Engineer: The target is the biotin carboxyl carrier protein subunit of acetyl-CoA carboxylase from a Deltaproteobacteria bacterium: MGADRHAWRGRNQAQRDRRRAADGRRRLSIEVEAQITGKVWKIETSPGDAVEEDDVLLIIESMKMEIPVEAPEAGRVSELRVAEGQSVEEGDVLVVLET

The starting design is an 83-residue minibinder: MSPERRSKIIRALQRARRLVEAGRDIDEVVEEMLRFLEEHGFTRSERRKIRRLLERNIRAADRFKDTEPQVEEMAELIERILQ

Computed backbone of the complex, before any changes:
Amino acid sequence: MGADRHAWRGRNQAQRDRRRAADGRRRLSIEVEAQITGKVWKIETSPGDAVEEDDVLLIIESMKMEIPVEAPEAGRVSELRVAEGQSVEEGDVLVVLET
Amino acid sequence: MSPERRSKIIRALQRARRLVEAGRDIDEVVEEMLRFLEEHGFTRSERRKIRRLLERNIRAADRFKDTEPQVEEMAELIERILQ
Repeated sequence: MGADRHAWRGRNQAQRDRRRAADGRRRLSIEVEAQITGKVWKIETSPGDAVEEDDVLLIIESMKMEIPVEAPEAGRVSELRVAEGQSVEEGDVLVVLET
Repeated sequence: MSPERRSKIIRALQRARRLVEAGRDIDEVVEEMLRFLEEHGFTRSERRKIRRLLERNIRAADRFKDTEPQVEEMAELIERILQ
């Protein structure tokens, strides 16, 4: 019990110092872009959802093909920048993930 | 993408299409194609992206037998998603 109690103290100051130094290193958000021009066929996630690397976020339809747009790494969906049925162009930001 | 890698994708897609048209199980056809690509240097990450694309689009093509994406169009899409 005593060691567990003592291990919890003092963490706040060390965390603040590391956070200040790590801003340039820590990627807090990731913009997931369309790899091809098309139309948003179906959205598979909602704001607030936790996702893992490679989870499908939404589907783009192009040339009668369904193209999954996947999470490039684990995170939480913070924004959906598009809606089902919306036309998108290559490079458009579709989803913002917080990591 | 090198012409050799694109050629491998086209060959695999042509074979996969013929097997599906002949009634082979879609999961088996996809696995056979992915094994071929593994033997020809496609990475695990690349094969997983291809697998997902194929599974959705082979099943869609089966539903619309008279309206199929061309092998060349699918190969181009694969090139884009592997960039």

Where do they meet?

Analyst: Binder helices 3 and 4 lie against the target's strands and loops. The target offers a greasy stretch, including Ile59, Met65, Ile67 and Pro68, bordered by acidic Asp54, Glu66, Glu70 and Glu90. Structures and outcomes here are all computed, not measured. Every mutation is in the binder, and each variant is compared with the baseline, the best design so far.

Engineer: Does p.Arg52Leu make the binder less effective?

Analyst: No, it is predicted to be about equally effective, so the baseline stays. Arg52, on helix 3, forms a salt bridge with target Glu70, hydrogen-bonds to the Asp54 backbone and rests against Val56, Pro68 and Glu70. Leucine keeps only the packing on Pro68 and Glu70, which suggests the polar bonds are dispensable here.

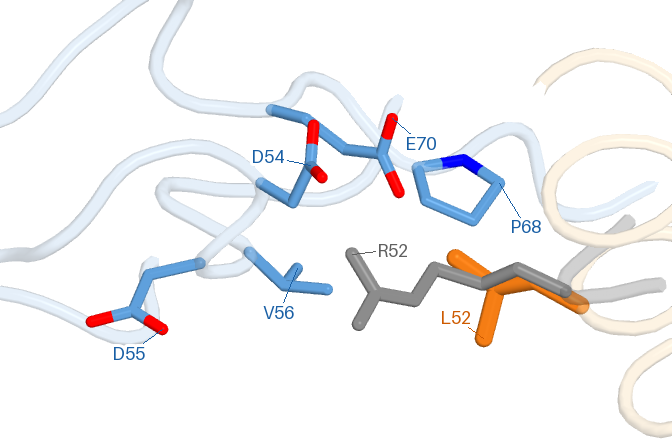
Binder p.Arg52Leu near target Asp54, Val56, Pro68 and Glu70, with the old side chain gray, the new one orange and target residues blue. Dashes in these pictures mark polar contacts in a single prediction; the description keeps to bonds found in a majority of the models.

Engineer: Does p.Arg5Lys do anything to binding at all?

Analyst: Not really; the prediction is neutral, and it is dropped. Neither side chain at this helix 1 position has a lasting target contact. Binder Arg80 gains a hydrogen bond to the backbone of target Gln35, without evident benefit.

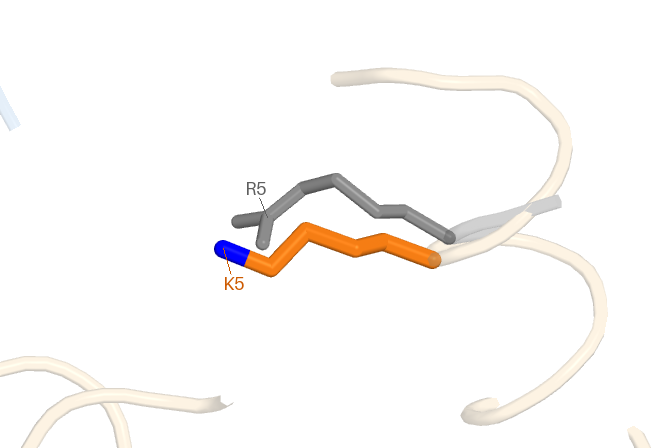
Binder p.Arg5Lys, with no target residue near enough to draw.

Engineer: Suppose we introduce p.Arg48Tyr. What happens to binding?

Analyst: Predicted binding decreases. Arg48, on helix 3, lies against target Asp54 and pairs its charge with Asp54 and Glu70. With tyrosine there is no reliable pose to inspect, but a neutral ring cannot form those salt bridges, which is the likely cost.

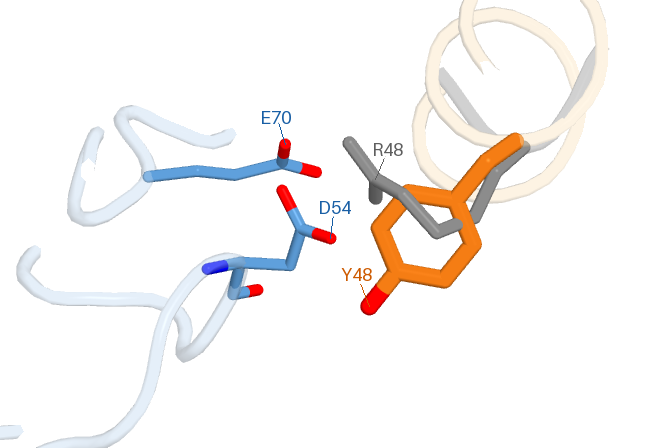
Binder p.Arg48Tyr beside target Asp54 and Glu70.

Engineer: Classify p.Arg48His as affinity-enhancing, affinity-reducing or neutral.

Analyst: Affinity-reducing, by prediction, and again the placement is uncertain. Histidine is shorter than arginine and mostly uncharged at neutral pH. Both replacements suggest that target Asp54 and Glu70 favor a long, positive partner, so Arg48 stays.

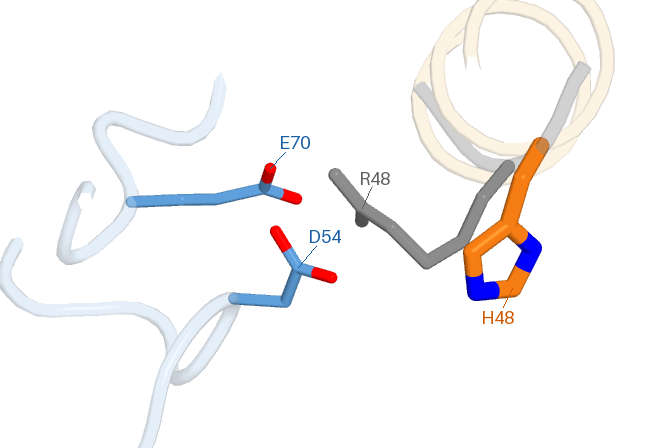
Binder p.Arg48His beside target Asp54 and Glu70.

Engineer: Does p.Leu53Lys leave the binder less effective?

Analyst: Yes, far less in the prediction, and it is rejected. Leu53, on helix 3, packs against target Ile67. The lysine variant has no dependable pose; plausibly a charge is costly to bury against that hydrophobic surface, even on a target with acids nearby.

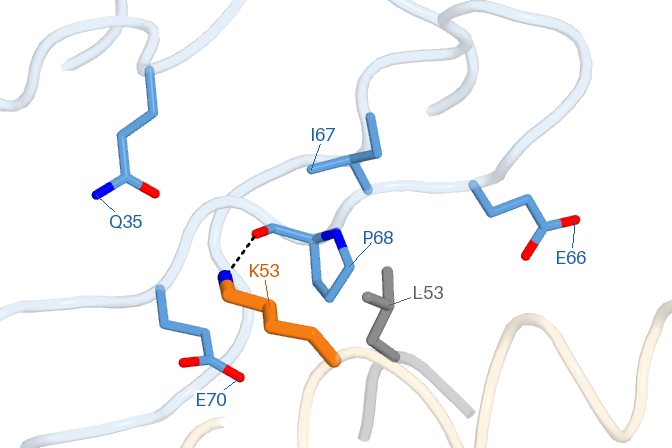
Binder p.Leu53Lys near target Glu66, Ile67, Pro68 and Glu70.

Engineer: Do p.Ile26Val, p.Leu53Phe and p.Glu73Leu together affect binding?

Analyst: Not appreciably, as modelled, so none is kept. Position 26, on helix 2, has no steady contact either way. Phe53 gives up leucine's packing on target Ile67 and only grazes Met65 and Glu66. On helix 4, Glu73 just brushes target Met65, whereas Leu73 settles against Met63 and Met65. Binder Arg52 loses target Pro68, and binder Arg80 gains a hydrogen bond to the target's Gln35 backbone. Gains and losses may cancel.

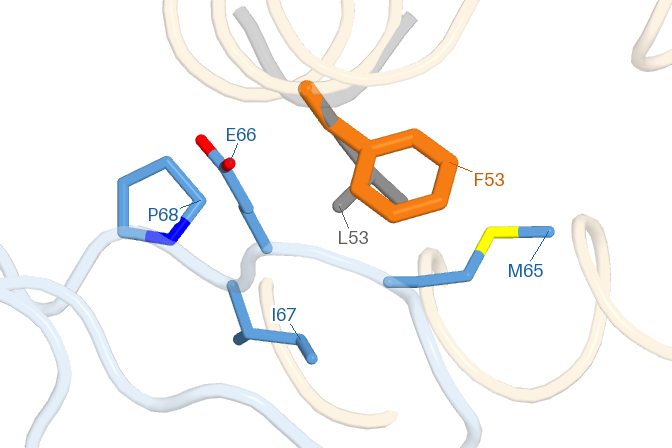
Binder p.Leu53Phe near target Met65, Glu66, Ile67 and Pro68.

Engineer: What happens if p.Asn57Ala goes in?

Analyst: Predicted binding falls sharply, and no trustworthy pose emerges. Asn57, on helix 3, sits against target Met65 and Glu66 and hydrogen-bonds to the Glu66 backbone. Alanine has no amide to make that bond and fills less space. Asparagine probably helps fix the helix against the strand, and it stays.

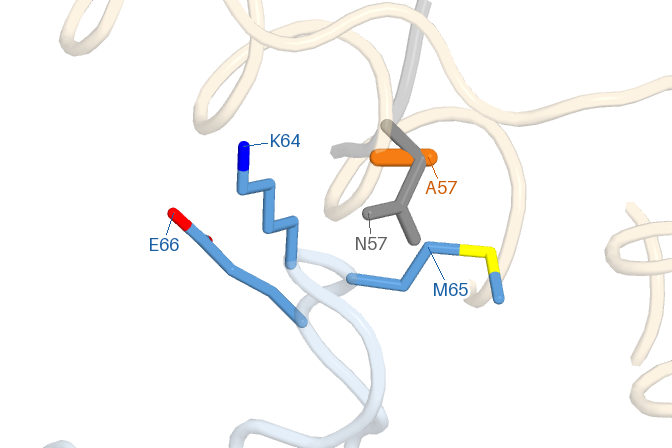
Binder p.Asn57Ala near target Lys64, Met65 and Glu66.

Engineer: How would you classify p.Pro69Ser?

Analyst: Neutral in predicted affinity, so it is not adopted. Pro69, in the loop before helix 4, touches target Met65, while serine makes no lasting contact. That bit of packing appears to matter little.

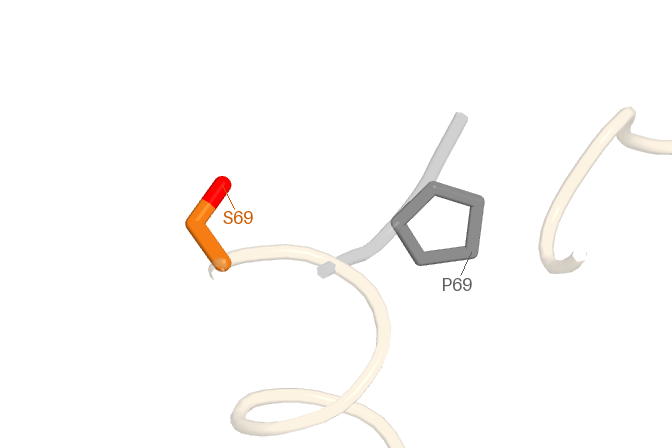
Binder p.Pro69Ser, with no target residue within drawing range.

Engineer: Does p.Arg56Tyr render the binder less effective?

Analyst: No, it is predicted to be more effective, and it becomes the baseline. Arg56, on helix 3, packs on target Ile59 and Pro68 and forms a salt bridge with Glu66. Tyrosine trades the bridge for packing against all of them. A broad ring may cover this greasy patch better, though the pose also shifts, so the gain need not be purely local.

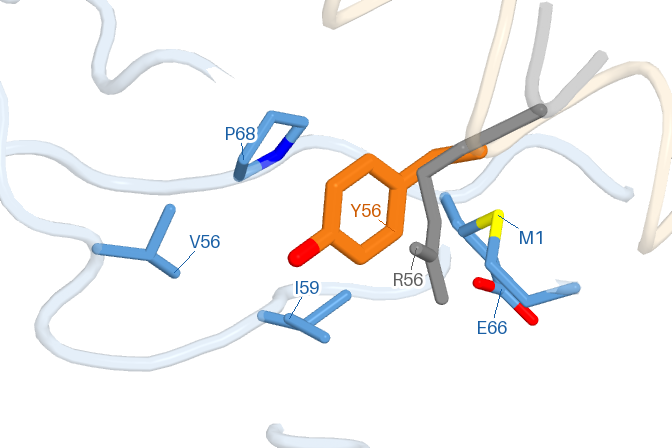
Binder p.Arg56Tyr near target Val56, Ile59, Glu66 and Pro68.

Engineer: Do p.Glu55Met, p.Arg59Lys and p.Gln83Glu, combined, do anything to binding?

Analyst: Yes, they are predicted to weaken it, and are discarded. Positions 55 and 59, on helix 3, have no steady target contact before or after. The terminal Gln83 skims target Gln35, while Glu83 puts a negative charge near target Glu90. Repulsion is plausible, but the pose moves and no mutation is isolated.

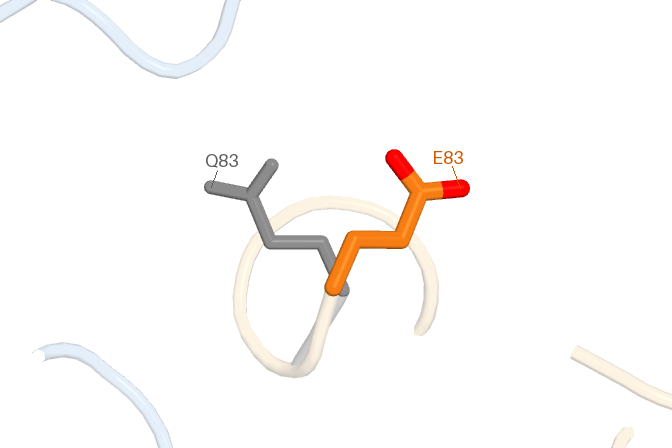
Binder p.Gln83Glu, with no target residue drawn.

Engineer: Say we introduce p.Lys65Glu. What does binding do?

Analyst: It increases in the prediction, and this is the new baseline. Neither lysine nor glutamate at this loop position holds a target contact, so the contacts do not explain the gain.

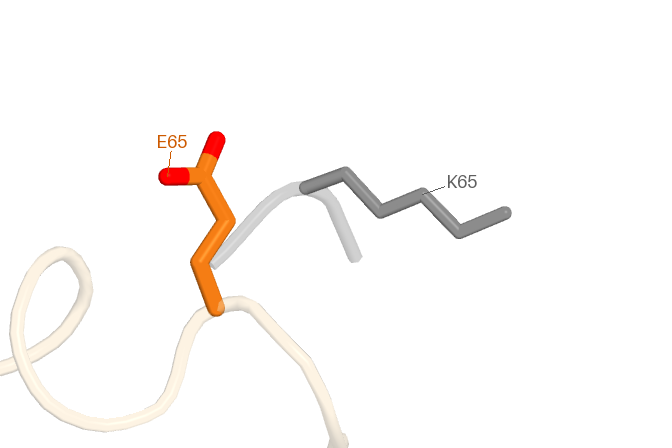
Binder p.Lys65Glu, with no target residue near enough to show.

Engineer: Is p.Glu73Ala enhancing, reducing or neutral?

Analyst: Strongly affinity-reducing, as computed, so Glu73 stays. In this baseline it packs on target Met63, and alanine does too. The losses lie elsewhere: binder Arg48 and Lys49 lose their salt bridges to target Glu70, and binder Arg63 leaves target Trp41. The effect seems indirect, and the local contact does not account for it.

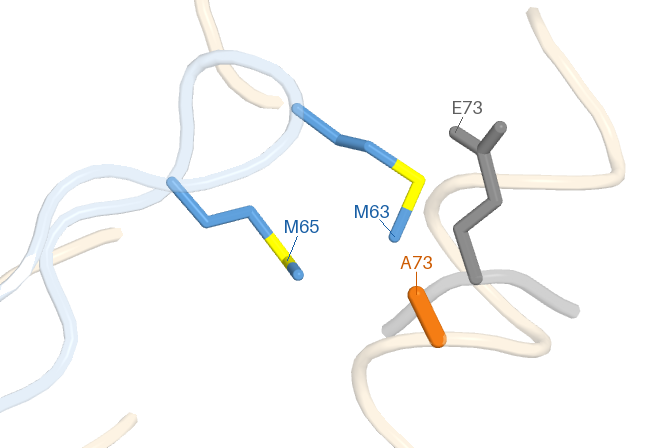
Binder p.Glu73Ala beside target Met63 and Met65.

Engineer: Do p.Ile9Leu, p.Arg63Pro and p.Thr67Gly together make the binder less effective?

Analyst: Yes, less effective by prediction, and none carries forward. Position 9, on helix 1, has no steady contact either way. Arg63, on helix 3, now lies on target Trp41 and Glu66, with salt bridges to Glu61 and Glu66. Proline loses all that and can distort a helix. In the loop, Gly67 lacks threonine's contact with target Lys64. Binder Ala60 also leaves target Glu66, and binder Phe64 leaves target Glu61 and Lys64. Proline is the natural suspect, but the blame cannot be separated.

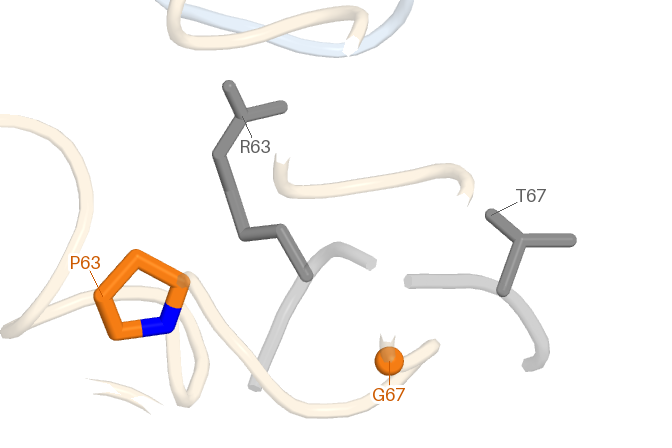
Binder p.Arg63Pro and p.Thr67Gly, with no target residue drawn.

Engineer: Does the reversal p.Tyr56Arg change binding at all?

Analyst: Yes, it weakens predicted binding, so tyrosine stays. Tyr56 rests on target Ile59 and Pro68. Arginine reaches both, and adds packing and a salt bridge with Glu66, yet fares worse. That supports the idea that the ring's fit matters more here than charge pairing.

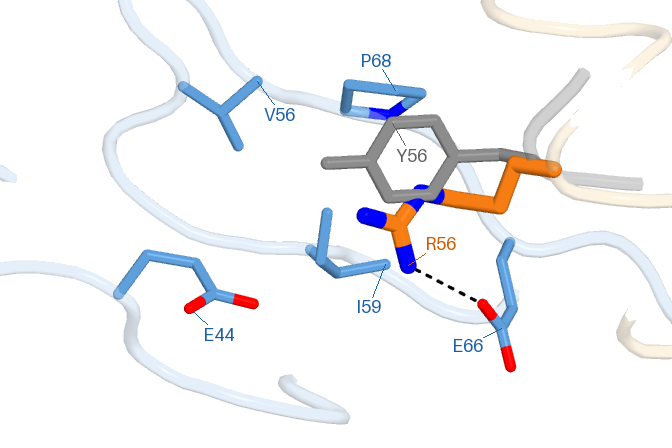
Binder p.Tyr56Arg near target Val56, Ile59, Glu66 and Pro68.

Engineer: What happens to binding with p.Thr67Asp?

Analyst: It is expected to stay put, and the baseline is unchanged. Threonine in this loop leans on target Lys64. Aspartate could in principle pair with lysine, but forms no stable contact. The threonine contact looks expendable.

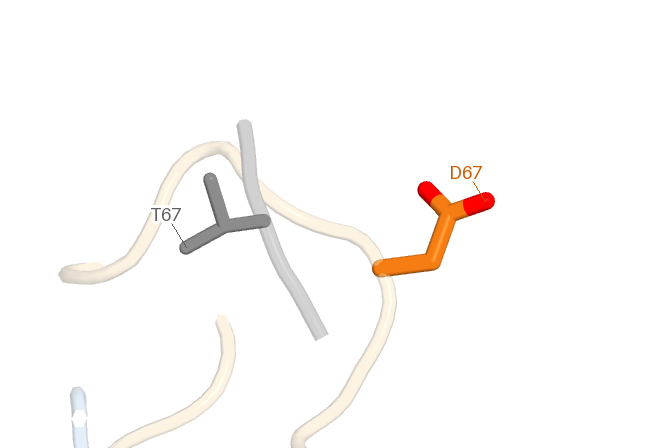
Binder p.Thr67Asp, with no target residue close enough to draw.

Engineer: Classify the variant combining p.Leu53Phe, p.Glu73Ala and p.Glu76Phe.

Analyst: Affinity-enhancing in the prediction, and all three enter the baseline. Leu53 by now only grazes target Glu66, Ile67 and Pro68, and Phe53 is similarly light on Met65, Glu66 and Ile67. Ala73 keeps glutamate's contact with target Met63. On helix 4, Glu76 has no steady partner, but Phe76 packs against target Ile36 and Met63. Binder Tyr56 gains target Glu66 as binder Ala60 loses it, and binder Arg63 loses target Trp41 and its bridge to Glu61.

The new hydrophobic contact from Phe76 is an appealing explanation, though nothing isolates it. Since p.Glu73Ala alone fares so poorly, its effect evidently depends on the surrounding sequence.

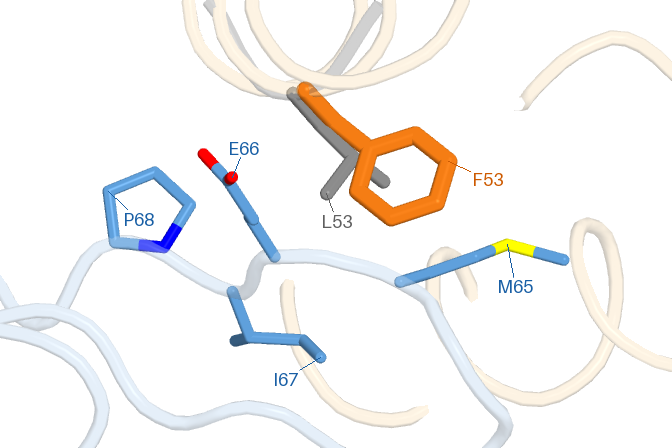
Binder p.Leu53Phe beside target Met65, Glu66, Ile67 and Pro68.

Engineer: Is the binder less effective with p.Gln70Ser?

Analyst: No, it is modelled as more effective, and becomes the baseline. Gln70, in the loop, brushes target Met65, and serine has no lasting contact. However, binder Arg63 recovers target Trp41 and its bridge to Glu61, while target Glu66 packs against binder Ala60 again instead of Tyr56. The smaller residue may let the end of helix 3 settle.

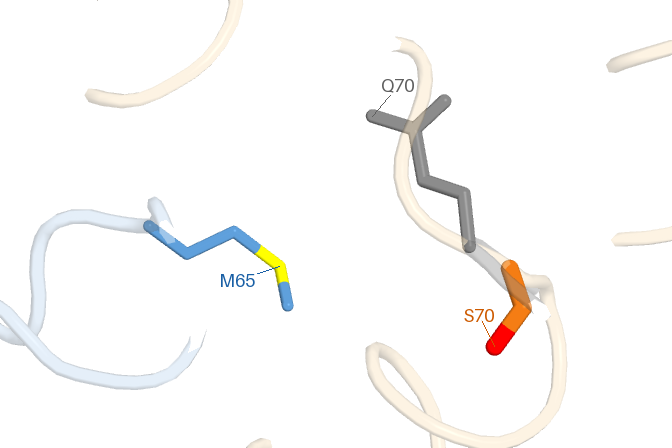
Binder p.Gln70Ser near target Met65.

Engineer: Do p.Arg48Glu, p.Tyr56Arg and p.Pro69Asp together have any effect on binding?

Analyst: Yes, they greatly weaken it in the prediction, and are rejected. Glu48 loses arginine's contacts with target Asp54 and Glu70, whose charge it now shares. Arg56 keeps the packing on target Ile59 and Pro68 and bridges to Glu66, while Asp69 loses proline's contact with target Met65. Binder Arg52 switches to packing and a salt bridge with target Asp54, giving up its backbone hydrogen bond there and its hold on Val56 and Pro68. Earlier variants make positions 48 and 56 likely contributors, in unknown shares.

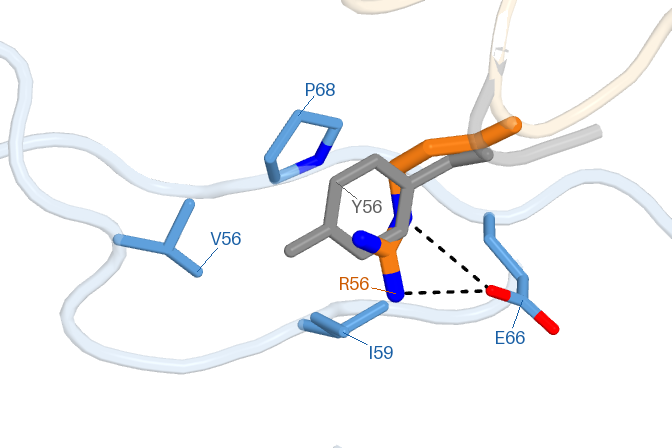
Binder p.Tyr56Arg beside target Val56, Ile59, Glu66 and Pro68.

Engineer: Suppose p.Phe64His, p.Arg80Leu and p.Ile81Leu go in together. What happens?

Analyst: Predicted binding drops steeply, so the baseline holds. Phe64, on helix 3, packs on target Glu61 and Lys64, which histidine only skims. On helix 4, Arg80 hydrogen-bonds with target Gln35 and bridges to Glu90; leucine merely packs on Ile36. Ile81 has a backbone hydrogen bond to target Gln35 and packs on Ile67, whereas Leu81 just grazes Ile67 and Pro68. The pose shifts, with binder Thr67 leaving target Lys64 and binder Leu77 leaving target Ile36. Loosening both helices probably matters, but no single mutation can be blamed.

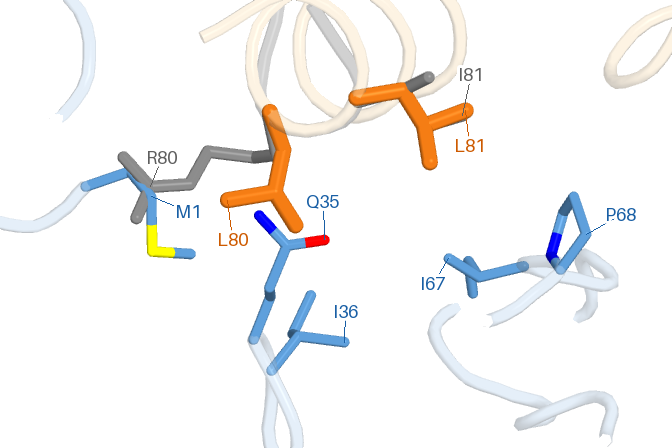
Binder p.Arg80Leu and p.Ile81Leu near target Gln35, Ile36, Ile67 and Pro68.

Engineer: Which design is best overall?

Analyst: The one carrying p.Leu53Phe, p.Arg56Tyr, p.Lys65Glu, p.Gln70Ser, p.Glu73Ala and p.Glu76Phe. It is predicted to bind far better than the start, with a confidently modelled interface: MSPERRSKIIRALQRARRLVEAGRDIDEVVEEMLRFLEEHGFTRSERRKIRRFLEYNIRAADRFEDTEPSVEAMAFLIERILQ

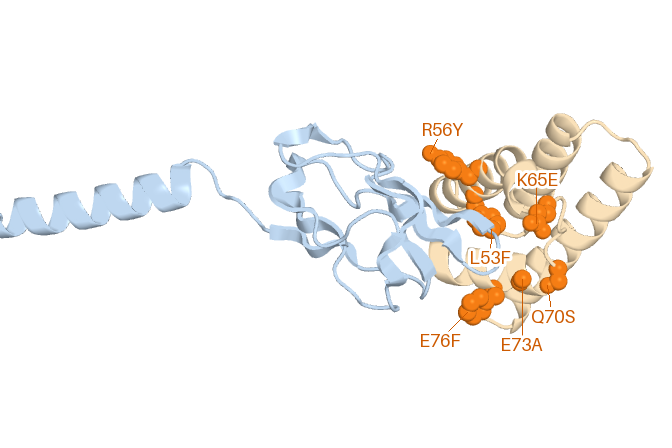
The final complex, with the target pale blue, the binder pale orange and side chains that differ from the start as orange spheres.

Engineer: So what does this target want from a binder?

Analyst: The predictions favor hydrophobic coverage of its greasy stretch, with positive charges at the acidic edges. Single mutations give the clearest evidence: a long, positive Arg48 for target Asp54 and Glu70, an aromatic Tyr56 over target Ile59 and Pro68, Asn57 bonding to the target's Glu66 backbone, and a nonpolar residue at binder position 53. Binder Glu65 and Ser70 are also favored, without direct contacts.

Combined variants support, less firmly, Phe76 against target Ile36 and Met63, Arg63 at target Trp41, Glu61 and Glu66, Phe64 at target Glu61 and Lys64, and Arg80 and Ile81 by target Gln35. Binder positions 52, 67 and 69 each tolerate a lone replacement.

The predictions argue against losing the positive charge at binder position 48, lysine at 53, arginine at 56, alanine at 57, and alanine at 73 without accompanying changes. Proline at 63 and an acid near target Glu90 are suspect too.